# Design review: a helical minibinder for bacterial tRNA-specific adenosine deaminase

The starting design is an 84-residue minibinder that lays two helices across a loop-rich face of bacterial tRNA-specific adenosine deaminase.

Target sequence: MRAAIAQAKNAESLGEVPVGAVVVYRDEIIATGYNQVITKLDPSAHAEMIALREAAKVLGNYRVEDTTLYVTLEPCPMCAGLLVHGRIAQLVFGAFDAKTGAAGSLMNVVRHPQLNHQVEVMGGVLANECADLLSAFFRHRREQKKRLRDQAQRIQDPDTPV

Starting binder: NLRRRLAELQVESDRLQRELAALDREMRRVARRYQAAREADELDEDEIQRLINQLVSLSRQINRVKRRAHRVIQEIKRIQALLA

Modelled complex:
Amino acid sequence: MRAAIAQAKNAESLGEVPVGAVVVYRDEIIATGYNQVITKLDPSAHAEMIALREAAKVLGNYRVEDTTLYVTLEPCPMCAGLLVHGRIAQLVFGAFDAKTGAAGSLMNVVRHPQLNHQVEVMGGVLANECADLLSAFFRHRREQKKRLRDQAQRIQDPDTPV
Amino acid sequence: NLRRRLAELQVESDRLQRELAALDREMRRVARRYQAAREADELDEDEIQRLINQLVSLSRQINRVKRRAHRVIQEIKRIQALLA
């Protein structure tokens, strides 16, 4: 999980939502990813998506069997479907996400018993640290927006006395 | 008798899928409480940790029941193929 958090901080440094992921195969990190939806102008450029695409290239197979994905935030429905289709063995996630989490918090795309491929799920690993990184990012973004609005208001309304 | 065995497995599958639905509902409920606790003006760290522990426990229960349901569903499919 620590390496995935480092990837989340890379996303944060670029003004991206701080979500990071790593793919582990035979106890080695073979791929990494961090959220890049703004940077790439790509709504699918989630940390999980980037990390799995890299892993598939490293393994030479679009089915990344016997891998573990570590991700700092519970996967959304898009990424949850990718994990099943990519045939990962295990999902380990940090923060639970009641708004979009598709590994149980909102819906459970990853663990449907009728699916041909079954993924083992472990959530809550360093959950507070992963969640705090997101909370700090969104607080900073709200404060930055307020400051820019206040500056724009001063510019549009120059120095009328009172 | 394969037909009797199939009927018993179908009942077990329905029971396990209802159990999974109940666990999923409870997990959604606890997840909403967790989210509200994280967004509170004053964070109650003990409550947040209790809610995380509940979510971890529910997730483990879901894993166990899902594995059993999957095995039952696969056996149903095997018997249906034999009776086809």
């Amino acid at each position: 999980m620590r390496a995935a958090i480092a990837q989340a901080k890379n996303a944060e440094s670029l003004g991206e939502v701080p979500v990071g992921a790593v793919v582990v195969y035979r106890d080695e990190i073979i791929a990494t990813g961090y959220n890049q939806v703004i940077t790439k102008l790509d709504p699918s450029a989630h940390a999980e998506m980037i990390a799995l695409r890299e892993a598939a290239k490293v393994l030479g197979n679009y089915r990344v069997e016997d891998t573990t994905l570590y991700v700092t935030l519970e996967p959304c429905p898009m990424c949850a479907g990718l994990l099943v289709h990519g045939r990962i063995a295990q999902l380990v996630f940090g923060a639970f996400d009641a708004k979009t989490g598709a590994a149980g918090s909102l819906m459970n795309v990853v663990r449907h018993p009728q699916l041909n491929h079954q993924v083992e799920v472990m959530g809550g690993v360093l959950a507070n640290e992963c969640a705090d990184l997101l909370s700090a990012f969104f607080r900073h973004r709200r404060e930055q927006k307020k400051r820019l609005r206040d500056q724009a208001q001063r510019i549009q309304d120059p120095d009328t006395p009172v | 008798n394969l037909r009797r065995r199939l009927a018993e497995l179908q009942v077990e599958s329905d029971r396990l899928q209802r159990e999974l639905a109940a666990l999923d509902r409870e997990m959604r409920r606890v997840a909403r409480r967790y989210q509200a606790a994280r967004e509170a003006d004053e964070l109650d760290e003990d409550e947040i940790q209790r809610l995380i522990n509940q979510l971890v426990s529910l997730s483990r229960q879901i894993n166990r029941v899902k594995r059993r349901a999957h095995r039952v569903i696969q056996e149903i499919k095997r018997i249906q193929a034999l009776l086809a």

On the binder's first helix, Met27 and Tyr34 rest against target Phe96, and Arg38 pairs with target Asp132. The second helix adds Leu55 at Phe96, hydrogen-bonds to target Arg111 through Ser59 and Asn63, and offers Lys66 and Arg67 to target Glu120. Binder Leu20, Ala69 and Ile73 gather around target Pro113.

All structures and outcomes here are computed predictions, untested by experiment. Each mutant carries replacements in the binder and is compared with the incumbent, the best design so far.

## Asn63→Leu/His70→Lys/Ile73→Trp

This mutant is predicted to be strongly deleterious and has no reliable pose. Leucine cannot reproduce Asn63's hydrogen bonds to target Arg111 and the Val121 backbone. That is a plausible cost, though both other replacements also alter contacts with target Pro113.

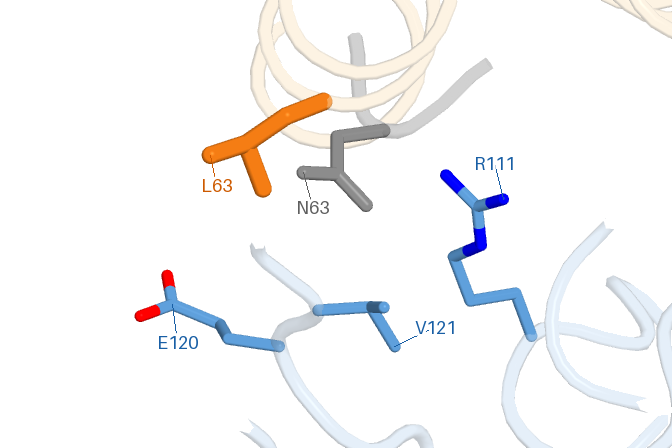
Asn63→Leu, with the old side chain gray, the new one orange, and target Arg111, Glu120 and Val121 blue. These views use one predicted model apiece and draw its polar contacts as dashes; the discussion ignores those that don't recur across predictions.

## Met27→Arg/Arg67→Glu/Ile73→Phe

Predicted affinity is far lower, and the binder's placement is uncertain. Reversing the charge at 67 probably turns a salt bridge with target Glu120 into repulsion. Changes to the packing on target Phe96 and Pro113 may contribute.

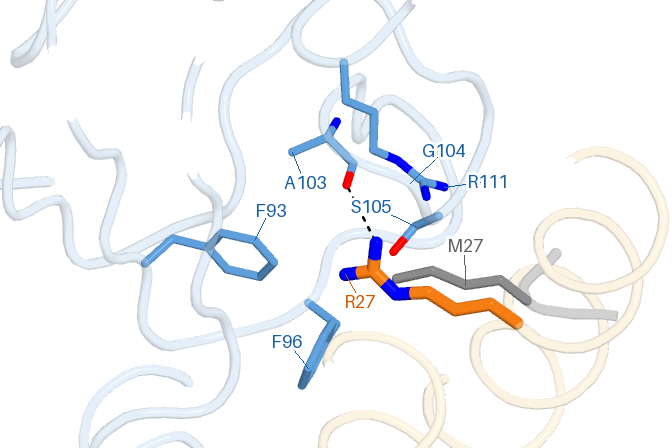
Met27→Arg near target Phe96, Gly104 and Ser105.

## Arg28→Ala/Leu55→Asp

The pair is predicted to be strongly deleterious, leaving no trustworthy pose. Alanine shortens a side chain that lay against target Leu106, while aspartate would put a charge against target Phe96, whose ring likely prefers a nonpolar neighbor.

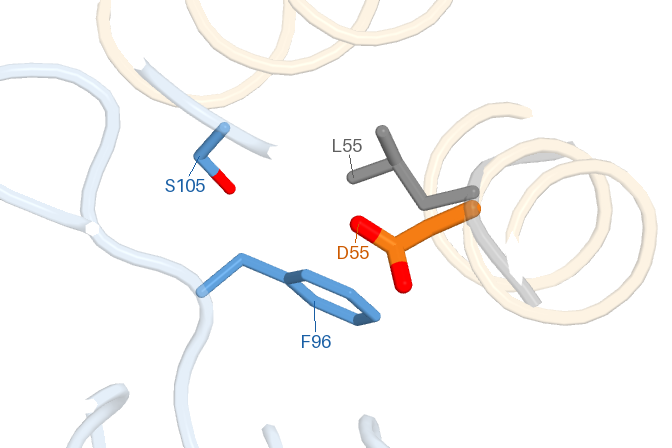
Leu55→Asp, laid onto the earlier design's pose, with target Phe96 and Ser105.

## Leu43→Arg/Ser59→Asn

These replacements are predicted to be neutral, so the starting design stays. Arg43 reaches from the binder's loop to form a salt bridge with target Asp132. Asn59 keeps serine's bonds to target Arg111 and adds one to the Val121 backbone. The contacts do not explain why no gain follows.

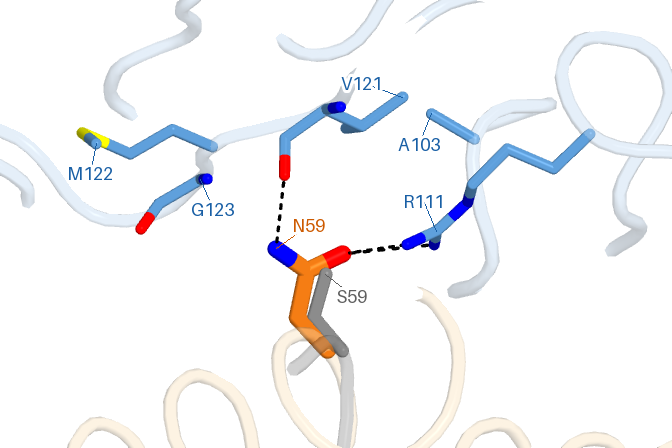
Ser59→Asn near target Arg111 and Val121.

## Arg38→Tyr/Gln74→Lys

Predicted affinity is much lower, with no dependable pose. Tyrosine cannot replace Arg38's salt bridge to target Asp132. This seems the likelier cause, since binder Gln74 has no consistent target contact.

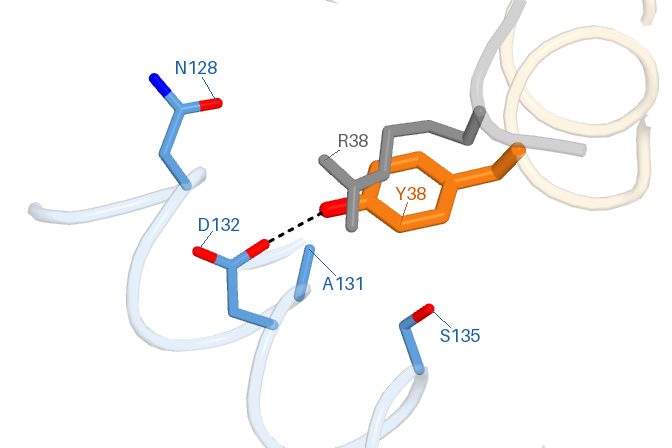
Arg38→Tyr near target Ala131, Asp132 and Ser135.

## Asp24→Glu/Ser59→Asn/Lys66→Thr

This mutant is predicted to be beneficial and becomes the incumbent. Where Asp24 only grazes target Asn108, the longer glutamate packs and hydrogen-bonds. Asn59 keeps the bonds to target Arg111. Thr66 stays against Arg111, trading target Pro113 and the Glu120 salt bridge for contact with Gln118.

Binder Asn63 now engages Glu120, and His70 bonds to Gln118. Better reach and a rearranged polar network may explain the gain, but no replacement is isolated.

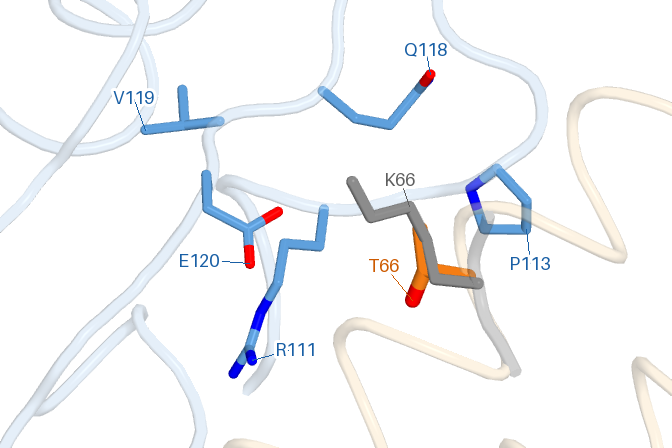
Lys66→Thr among target Arg111, Pro113, Gln118 and Glu120.

## Glu24→Tyr/Asn59→Asp/Ile73→His

Predicted affinity is lower. Tyr24 still bonds to target Asn108, and Asp59 gains a salt bridge with target Arg111. However, His73 loses isoleucine's contact with target Pro113, and binder Thr66 shifts from Gln118 to that proline. Poorer nonpolar packing, or the cost of burying a charge, may outweigh the additions.

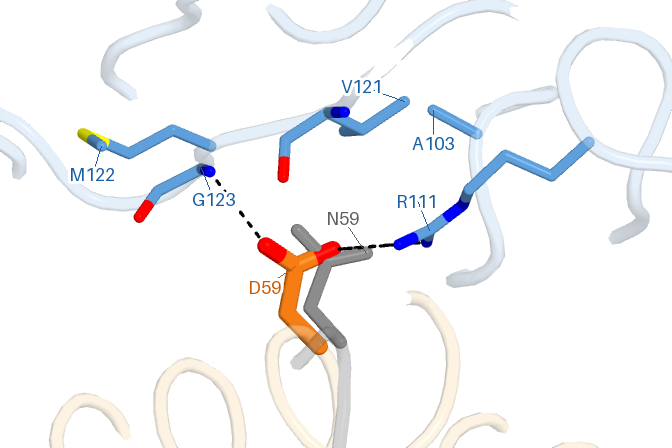
Asn59→Asp near target Arg111, Val121 and Gly123.

## Glu24→Leu/Leu55→Met/Ala69→Trp

The combination is predicted to be deleterious. Leu24 touches target Asn108 but loses the hydrogen bond. Met55 and Trp69 keep their predecessors' partners, target Phe96 and Pro113, while binder Met27 and Tyr34 come away from Phe96. Either kind of loss could matter.

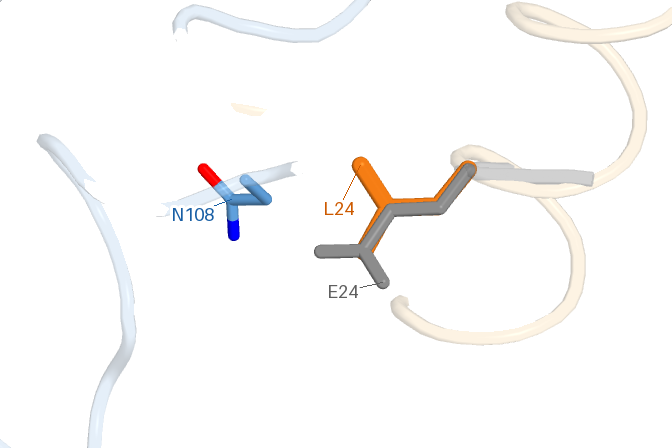
Glu24→Leu beside target Asn108.

## Val56→Gln/His70→Ala

Predicted affinity is higher, and both replacements are carried forward. Valine only brushes the target, whereas Gln56 hydrogen-bonds to the backbone of target Gly123 and Gly124. Ala70 gives up histidine's bonds to target Pro113 and Gln118, while binder Lys77 gains one to the Gln114 backbone. Glycines leave their backbone accessible, which plausibly suits a long amide.

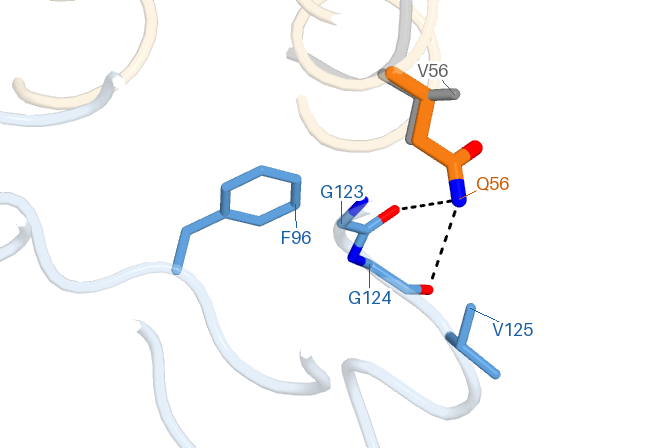
Val56→Gln near target Phe96, Gly123 and Gly124.

## Met27→Ser/Ile52→Ser/Asn63→Met

This mutant is predicted to be strongly deleterious and cannot be placed reliably. The serines remove nonpolar bulk that met target Phe96, Gly104 and Ala127. Methionine lacks the amide linking Asn63 to target Arg111, Glu120 and Val121. Several anchors probably weaken together.

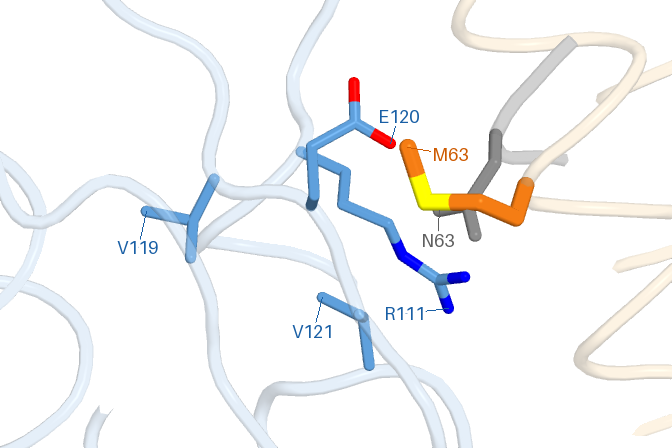
Asn63→Met near target Arg111, Glu120 and Val121.

## Gln54→Arg/Leu55→Met/Val72→Ala

Together these are predicted to be beneficial, giving a new incumbent. Met55 lies against target Phe96 as leucine did, and positions 54 and 72 make no lasting target contact before or after. Binder Met27 loses Phe96, and Lys77 loses its bond to target Gln114. The contacts leave this gain unexplained.

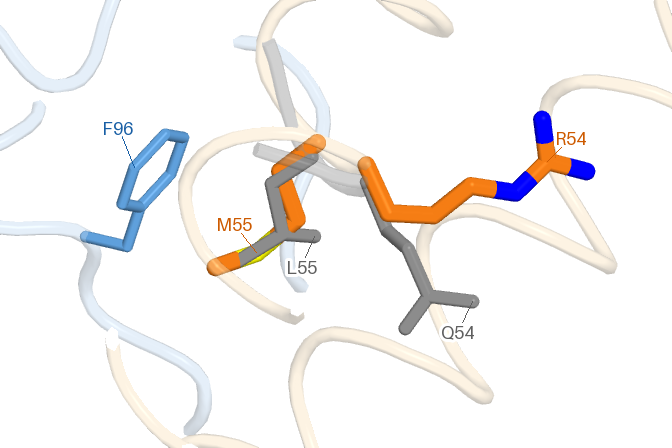
Leu55→Met/Gln54→Arg with target Phe96.

## Tyr34→Leu/Arg38→Ala

The pair has lower predicted affinity. Leu34 keeps the contact with target Phe96, and binder Met27 regains it, but Ala38 loses the salt bridge to target Asp132. As with tyrosine at 38, the missing charge is the likely, though unisolated, cause.

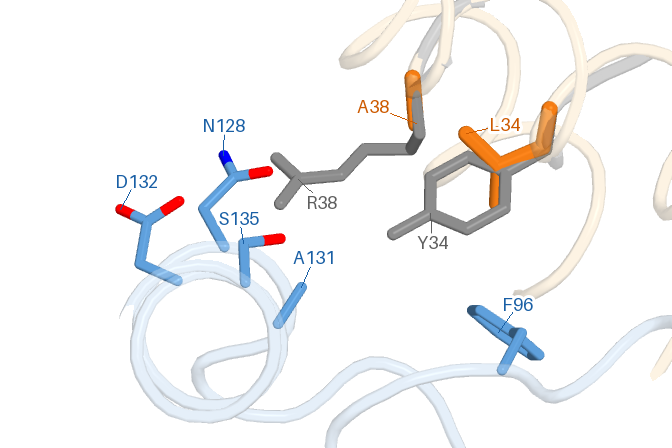
Arg38→Ala/Tyr34→Leu with target Phe96 and Asp132.

## Glu45→Asp/Leu51→His/Ser57→Asp

The predicted effect is neutral, and the incumbent stands. None of these positions consistently touches the target in either form, which probably explains the tolerance.

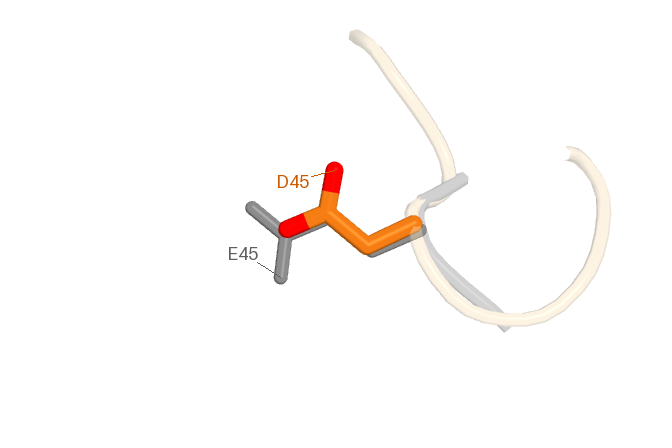
Glu45→Asp, with no target residue near enough to draw.

## Ser13→Ala/Leu43→Arg/Lys77→Arg

Predicted affinity is essentially unchanged, and nothing is kept. Position 13 stays off the interface, Arg43 again pairs with target Asp132, and Arg77 turns a glancing contact with target Gln114 into a backbone hydrogen bond. Such peripheral bonds may gain little over contact with water.

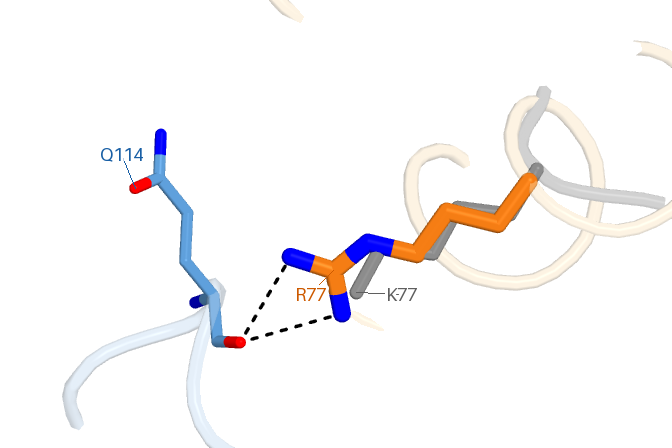
Lys77→Arg beside target Gln114.

## Ile62→Phe/Arg67→Lys/Ala69→Asp

This mutant is predicted to be deleterious. Lys67 preserves the salt bridge to target Glu120. Phe62 extends from target Arg111 onto Asn108, and binder Glu24 loses its hold there, suggesting crowding. Asp69 sets a charge against nonpolar target Pro113. New contacts from binder Ile52, Thr66 and Ala70 evidently do not compensate.

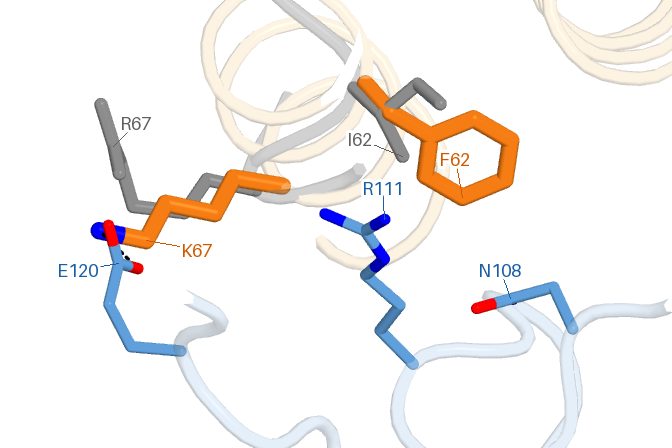
Ile62→Phe/Arg67→Lys with target Asn108, Arg111 and Glu120.

## Met27→Arg/Gln35→Asn/Ala69→Met

Here predicted affinity is lower. Arg27 keeps target Gly104, adds Phe96 and bonds to Ser105, while Asn35 and Met69 retain target Ala98 and Pro113. Binder Ile52 gains Phe96, and Ile73 loses target Gln114. These contacts offer no clear explanation.

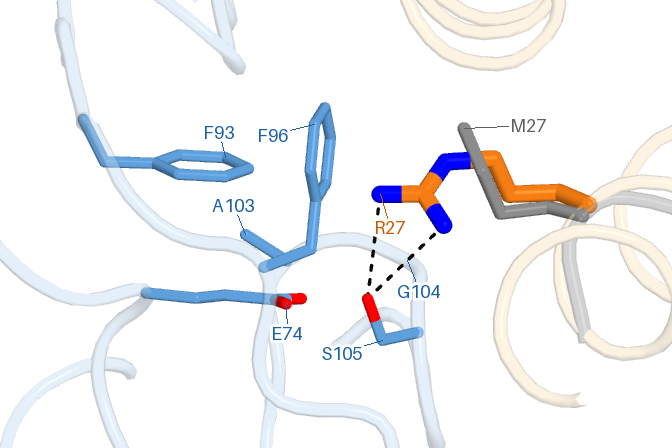
Met27→Arg among target Phe96, Gly104 and Ser105.

## Gln35→Ile/Ile52→Thr/Ile62→Gln

These replacements are predicted to be strongly deleterious. Ile35 still meets target Ala98, and Gln62 adds bonds to target Asn108 and Arg111. But Thr52 only skims target Ala127, where isoleucine packed, and binder Gln56 loses its bond to Gly123. Loosening this stretch of the interface may be the main cost.

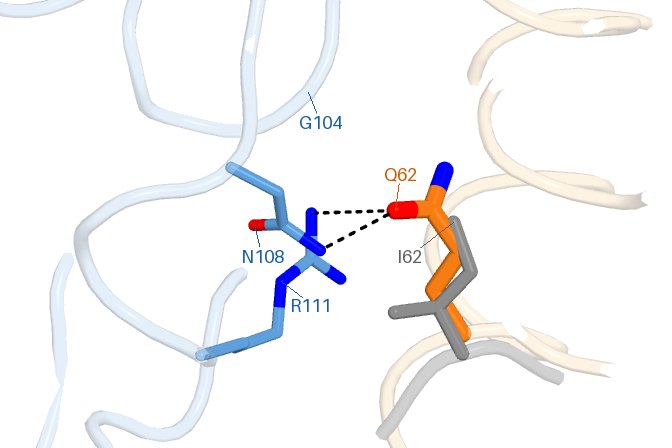
Ile62→Gln near target Gly104, Asn108 and Arg111.

## Ile52→Gln/Gln56→Thr/Ile62→Asp

Predicted affinity is lower than the incumbent's. Gln52 exchanges packing on target Ala127 for a bond to Asn128, and the shorter Thr56 holds target Gly123 but not Gly124. Asp62 gains a bond to target Asn108 and a salt bridge to Arg111. Again, extra polar contacts seem not to repay lost packing and backbone bonding.

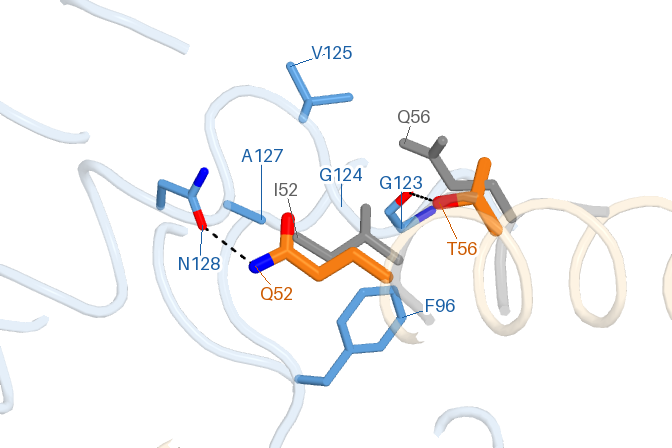
Ile52→Gln/Gln56→Thr near target Gly123, Gly124, Ala127 and Asn128.

## The best design and what the target favors

The best design carries Asp24→Glu/Gln54→Arg/Leu55→Met/Val56→Gln/Ser59→Asn/Lys66→Thr/His70→Ala/Val72→Ala. Its predicted affinity is far higher than the starting design's, and its interface is modelled with confidence.

Final binder: NLRRRLAELQVESDRLQRELAALEREMRRVARRYQAAREADELDEDEIQRLINRMQSLNRQINRVTRRAARAIQEIKRIQALLA

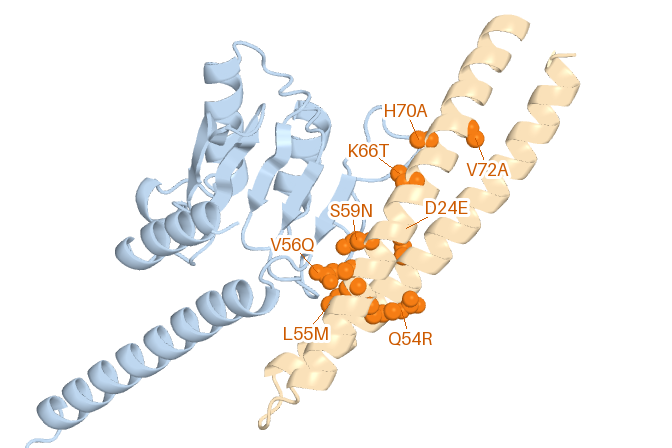
The final complex, target pale blue and binder pale orange, with side chains that differ from the start as orange spheres.

Because replacements always come in groups, preferences at single positions are inferences. The predictions favor polar side chains that reach the target's loops and strands: Glu24 for target Asn108, Gln56 for the Gly123 and Gly124 backbone, and Asn59 and Asn63 around target Arg111, with Thr66 alongside. They also favor positive charges at binder positions 38 and 67, facing target Asp132 and Glu120.

Elsewhere they favor well-fitted nonpolar packing: binder Tyr34 and Met55 on target Phe96, Met27 on Gly104, Ile52 on Ala127, Ile62 along Arg111, and Leu20, Ala69 and Ile73 around Pro113.

The predictions argue against removing the amide at 63 or the positive charges at 38 and 67, putting polar residues at 52, 55 or 62, and adding bulk at 62, 69 or 73. Extra salt bridges and hydrogen bonds show no predicted advantage when they come at the expense of these established contacts.